User: The target is profilin, an actin-binding protein from Saccharomyces cerevisiae: MSWQAYTDNLIGTGKVDKAVIYSRAGDAVWATSGGLSLQPNEIGEIVQGFDNPAGLQSNGLHIQGQKFMLLRADDRSIYGRHDAEGVVCVRTKQTVIIAHYPPTVQAGEATKIVEQLADYLIGVQY

The starting design is a 74-residue minibinder: GLLPELREYLEELVNSFNFTERNAKAIFKYAETPKGREFFLEEYRRYREEGEEAVKQPAFEFYDLIYDFIKANQ

A model of the two together, with the target as the first chain:
């Protein structure tokens, strides 16, 4: 399955409306659907946040210029929220999956499908 | 006040999820309200039954509820 198929499938669930897959270091886009694209400083802060959340704790996270309140940050998962919409960032062995969910979706619905894709990729060594 | 079993559970969540100090305080305050207590008692029951799986994937409305309370108490 191509990387574009993974981002398209995330959107196809109806639980996220934009998705992008970066290389783990955040220096290359492997696929994007729904027009999600981060500025270098935005993806850089997220990638660093998986190892040390202090920057995200101080500044929040920013996606396409919009600030999201940090609600979770551990070595694999970073979640942010602004009003009823949010972002889900999950790191695998070789990637960072980032998805946005719209106000009509519960956060847990979005996190579940992104974390499931991450489980699959990790299980096949990605 | 805060039920002792919930304090221990909430401390584990704060450490696992790296909540900011401000957000952690708000979440503890939420757990003292009747609605928050009821919600977190059910999450705690799941934690006792499911272990790490419950921490990894809280109830679907978890992030919606805690965000709403944090915003209302800023």
């Amino acid at each position: 399955m191509s990387w574009q198929a993974y981002t398209d499938n995330l959107i196809g669930t109806g639980k996220v409306d934009k998705a992008v897959i970066y290389s783990r270091a955040g220096d290359a886009v492997w696929a994007t659907s729904g027009g999600l694209s981060l500025q270098p400083n935005e993806i850089g802060e997220i990638v660093q946040g998986f190892d040390n959340p202090a920057g995200l704790q101080s500044n929040g996270l920013h996606i396409q210029g919009q600030k999201f309140m940090l609600l979770r940050a551990d070595d694999r998962s970073i979640y942010g929220r602004h009003d009823a919409e949010g972002v889900v960032c999950v790191r695998t062995k070789q990637t960072v999956i980032i998805a946005h969910y719209p106000p009509t979706v519960q956060a847990g619905e979005a996190t579940k499908i992104v974390e499931q894709l991450a489980d699959y990729l990790i299980g096949v060594q990605y | 006040g805060l039920l002792p079993e919930l304090r221990e559970y909430l401390e584990e969540l704060v450490n696992s999820f790296n909540f900011t100090e401000r957000n952690a305080k708000a979440i503890f305050k939420y757990a003292e309200t009747p609605k928050g207590r009821e919600f977190f008692l059910e999450e705690y029951r799941r934690y006792r039954e499911e272990g790490e799986e419950a921490v990894k994937q809280p109830a679907f409305e978890f992030y919606d509820l805690i965000y709403d309370f944090i915003k209302a108490n800023q």

How does it sit on profilin?

Expert: All structures and binding effects here are predictions, with no binder made or measured. Binder residues F17 to N23, spanning the loop between helices 1 and 2, lie along target L70 to A73. On binder helix 5, Y63 rests against target L71, R72 and Y79, D64 forms a salt bridge with target R81, and Y67 and I70 cover target M69. Each step modifies the parent, meaning the best design so far.

User: What do the binder substitutions F17W, F19W and I70Y do?

Expert: The old residues touch target R72 and A73, L71, and M69, respectively. Computed binding goes down sharply. W17 lacks the backbone hydrogen bond to target A73 and W19 has no steady partner, so the larger rings may displace the loop.

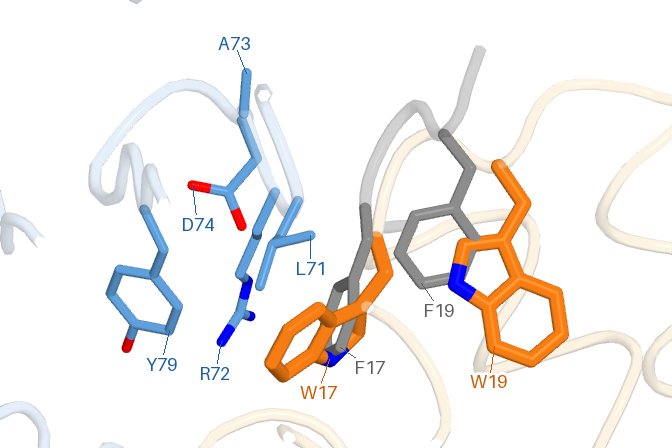
F17W and F19W near target L71, R72 and A73, with old side chains gray, new ones orange and target residues blue. These views use one predicted model apiece and draw its polar contacts as dashes; the text counts only contacts that most of the models share.

User: And F17Q, N23F and F60P?

Expert: F17 lies against target R72, N23 hydrogen-bonds to target L70's backbone, and loop residue F60 covers target G108, E109 and K112. Computed binding goes up, making this the parent. Q17 hydrogen-bonds to target R72, F23 meets target L71, and P60 reaches target Q106 while keeping the backbone bond to G108. Pairing an amide with arginine and a ring with leucine plausibly helps, though no substitution is isolated.

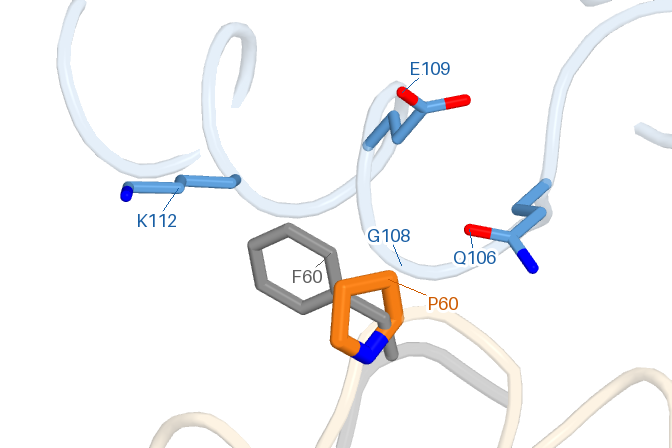
F60P beside target Q106, G108, E109 and K112.

User: What about Q17Y, N18E and T20M?

Expert: Q17 bonds to target R72, while N18 and T20 pair backbones with target A73 and L71. Computed binding drops steeply. All those bonds disappear, and E18 may be repelled by target D74.

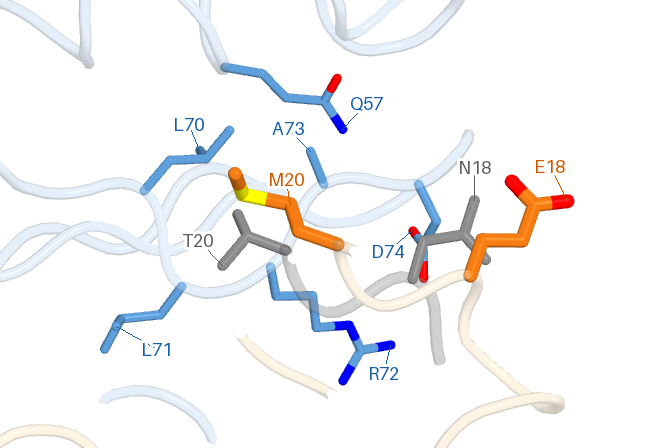
T20M and N18E near target Q57, L70, L71, A73 and D74.

User: T20Q, R22L and Y63E?

Expert: T20 nestles against target L70 and L71, R22 on helix 2 grazes target M69, and Y63 covers target L71, R72 and Y79. Computed binding goes far down. Q20 keeps only its backbone bond, and E63 loses target R72 and Y79. A carboxylate probably suits this largely nonpolar patch poorly.

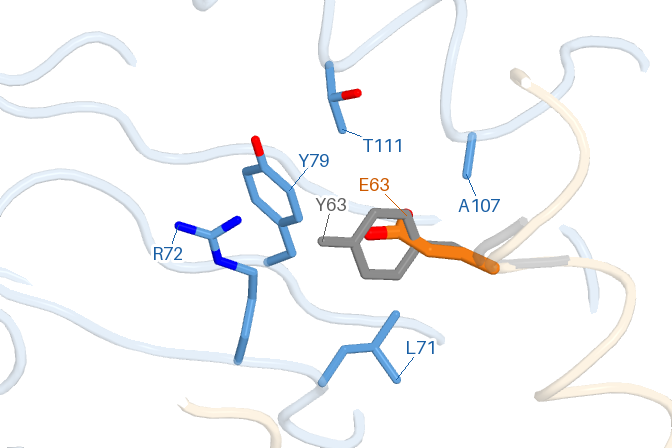
Y63E among target L71, R72, Y79 and A107.

User: How do F19Y, T20S and P60E fare?

Expert: F19 touches target R72, T20 target L70 and L71, and P60 target Q106 and G108. Computed binding goes down. Y19 keeps its partner and S20 its backbone bond, but E60 sits near target E109, suggesting charge repulsion.

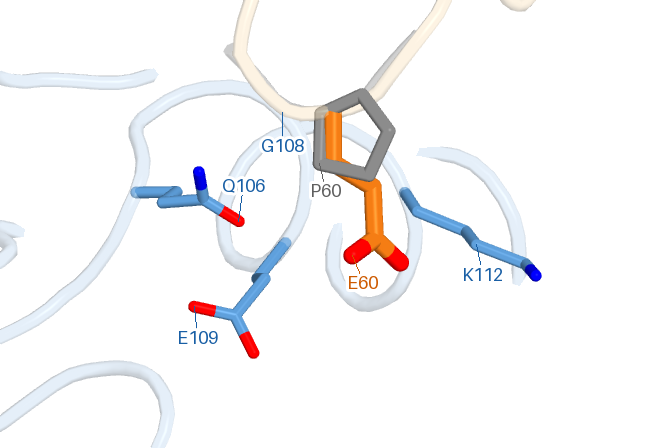
P60E beside target Q106, G108 and E109.

User: N18G, R22I and K56P?

Expert: N18 contacts target A73 and D74, R22 skims target M69, and K56 on helix 4 has no steady partner. Computed binding holds about level, so the parent stays. G18 retains the bond to target A73, suggesting that the backbone does much of the work here.

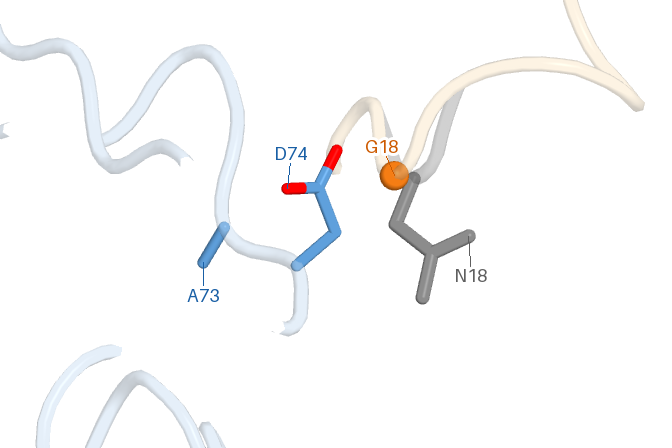
N18G beside target A73 and D74.

User: What happens with Q17W, Q57K and I70W?

Expert: Q17 bonds to target R72, while binder Q57 and I70 only brush target K112 and M69. There is a large fall in computed binding. Both tryptophans find contacts, but binder N18 loses its bond to target A73. Bulk at 17 may again distort the loop.

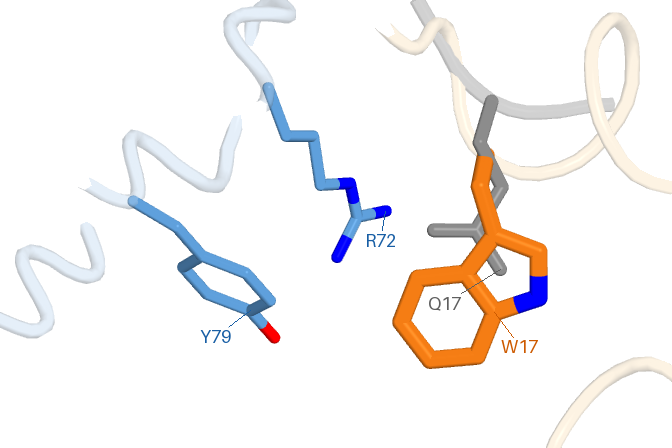
Q17W against target R72 and Y79.

User: T20S and E61D?

Expert: T20 lies on target L70 and L71, and loop residue E61 grazes target Q106. Computed binding is essentially unchanged, and neither is kept. S20 preserves the backbone bond to target L71 and bonds to L70, so a small hydroxyl side chain seems sufficient.

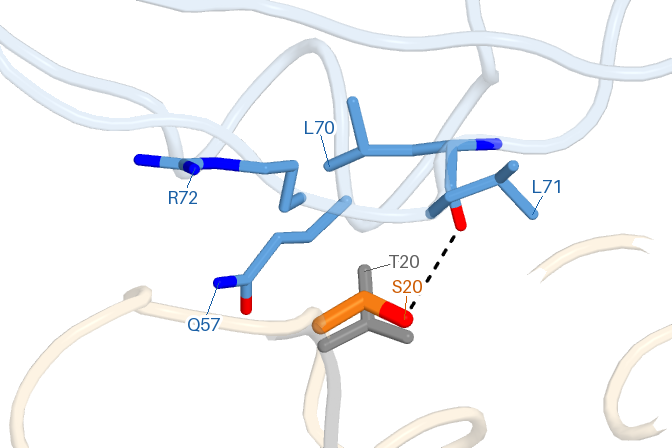
T20S beside target L70 and L71.

User: And N18Q, Y63E and D64Q?

Expert: N18 meets target A73 and D74, Y63 target L71, R72 and Y79, and D64 target R81, Q106 and A107. Computed binding goes down heavily. Q18 keeps its contacts, so the likelier causes are the missing ring at 63 and Q64's inability to form the salt bridge.

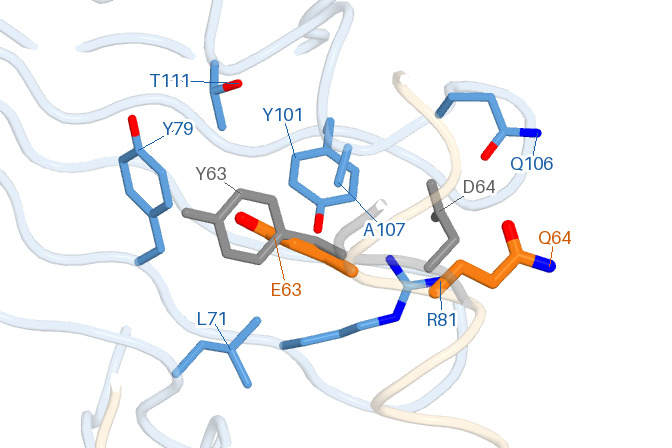
Y63E and D64Q near target L71, Y79, R81 and A107.

User: T20W, D64L and I70L?

Expert: T20 adjoins target L70 and L71, D64 pairs with target R81, and I70 skims target M69. Computed binding plunges. The binder's modelled placement is too uncertain to read contacts from, though crowding at 20 and lost charge at 64 are plausible causes.

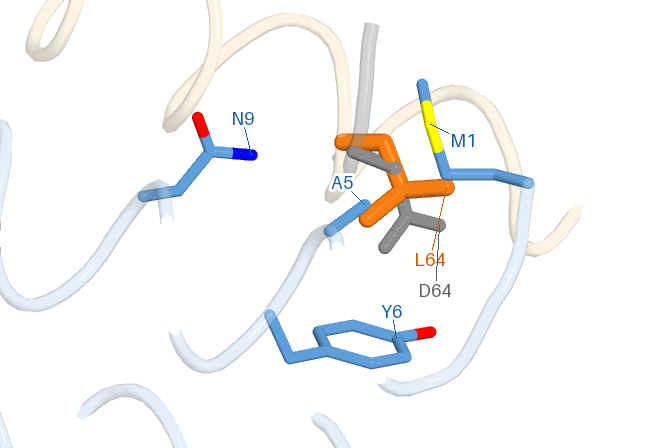
D64L, with the old binder laid onto the new pose, near target M1, A5, Y6 and N9.

User: What do K56N and Y63A give?

Expert: K56 has no lasting contact, whereas Y63 touches target L71, R72 and Y79. Computed binding goes down a long way. N56 also stays clear and A63 hardly reaches the target, which points to the lost aromatic packing.

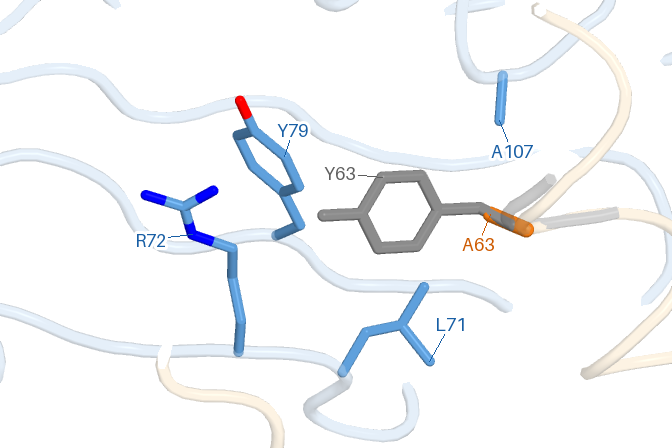
Y63A near target L71, R72, Y79 and A107.

User: Q17D and N18Y?

Expert: Q17 engages target R72, and N18 target A73 and D74. This step lowers computed binding. Y18 keeps the backbone bond, but D17 loses target R72 despite their opposite charges, perhaps because aspartate is too short.

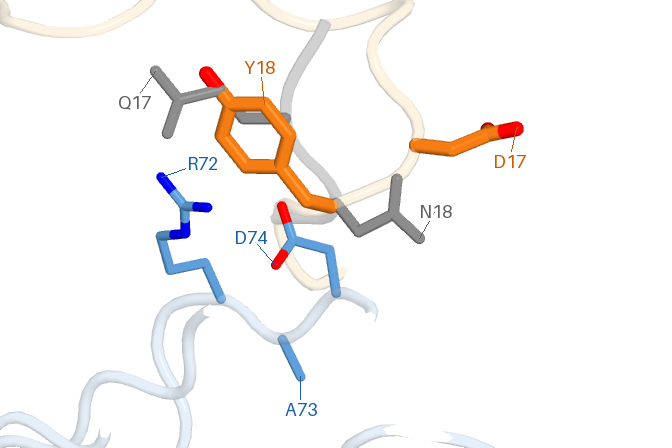
N18Y and Q17D beside target R72, A73 and D74.

User: F19Y and E61N?

Expert: F19 rests on target R72, and E61 brushes target Q106. Computed binding goes up, and both are carried forward. Their own contacts are unchanged, but binder N18 gains a hydrogen bond to target D74, and T20 one to target L70's backbone. The loop may sit better, though neither substitution can take sole credit.

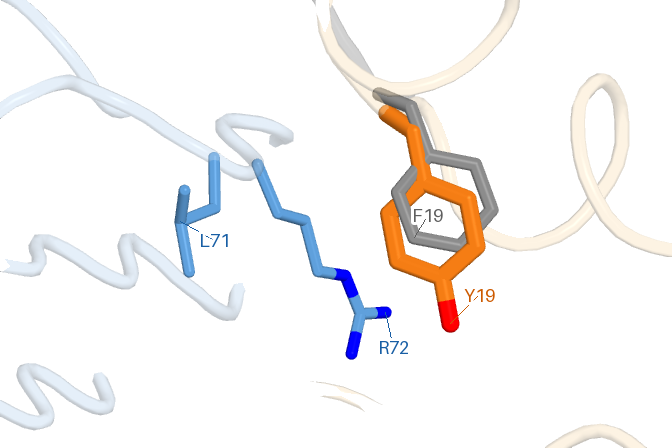
F19Y beside target L71 and R72.

User: R22Q, V55L and I66V?

Expert: R22 now lies against target M69, while V55 and I66, on helices 4 and 5, have no steady target partners. Computed binding goes up slightly, so this becomes the parent. Q22 still meets target M69 and the others stay clear, leaving the gain unexplained by contacts.

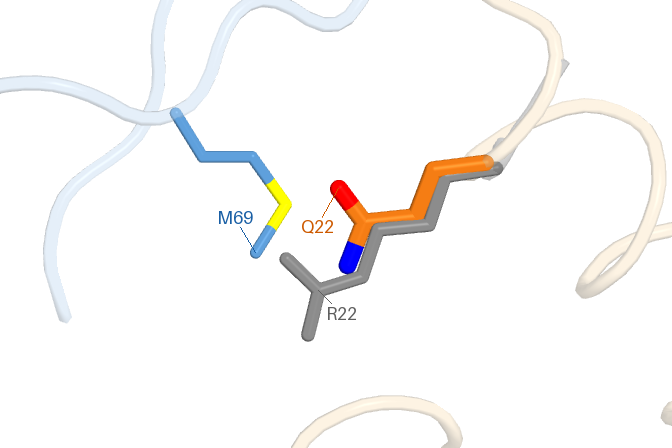
R22Q beside target M69.

User: Which design ranks highest overall?

Expert: The one carrying F17Q, F19Y, R22Q, N23F, V55L, F60P, E61N and I66V, with computed binding far above the start: GLLPELREYLEELVNSQNYTEQFAKAIFKYAETPKGREFFLEEYRRYREEGEEALKQPAPNFYDLVYDFIKANQ

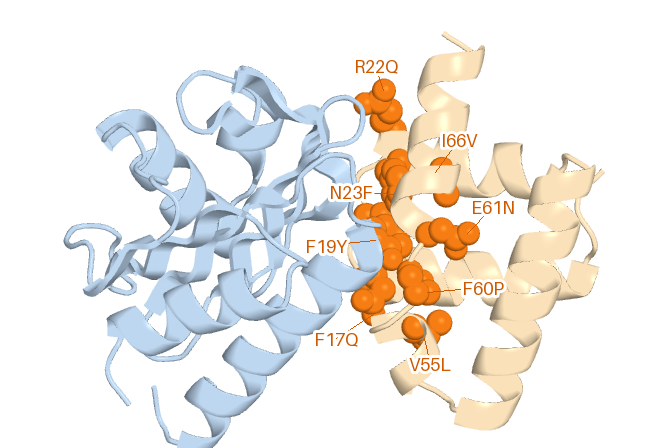
The final complex, with the target pale blue, the binder pale orange and side chains that differ from the start as orange spheres.

User: What does this target want from a binder?

Expert: The predictions favor a loop that pairs its backbone with target L71 and A73. That goes with glutamine at binder 17 and tyrosine at 19 against target R72, threonine or serine at 20, and phenylalanine at 23 on target L71. Further along, they favor proline at 60 beside target G108, an aromatic ring at 63 against target Y79, and aspartate at 64 for target R81. Binder Y67 spans target M69, R81 and D83, but is never varied.

Because the substitutions come in groups, the cautions are inferences: avoid tryptophan, tyrosine or aspartate at 17, large side chains at 20, an acid at 60 near target E109, and losing the ring at 63 or the charge at 64.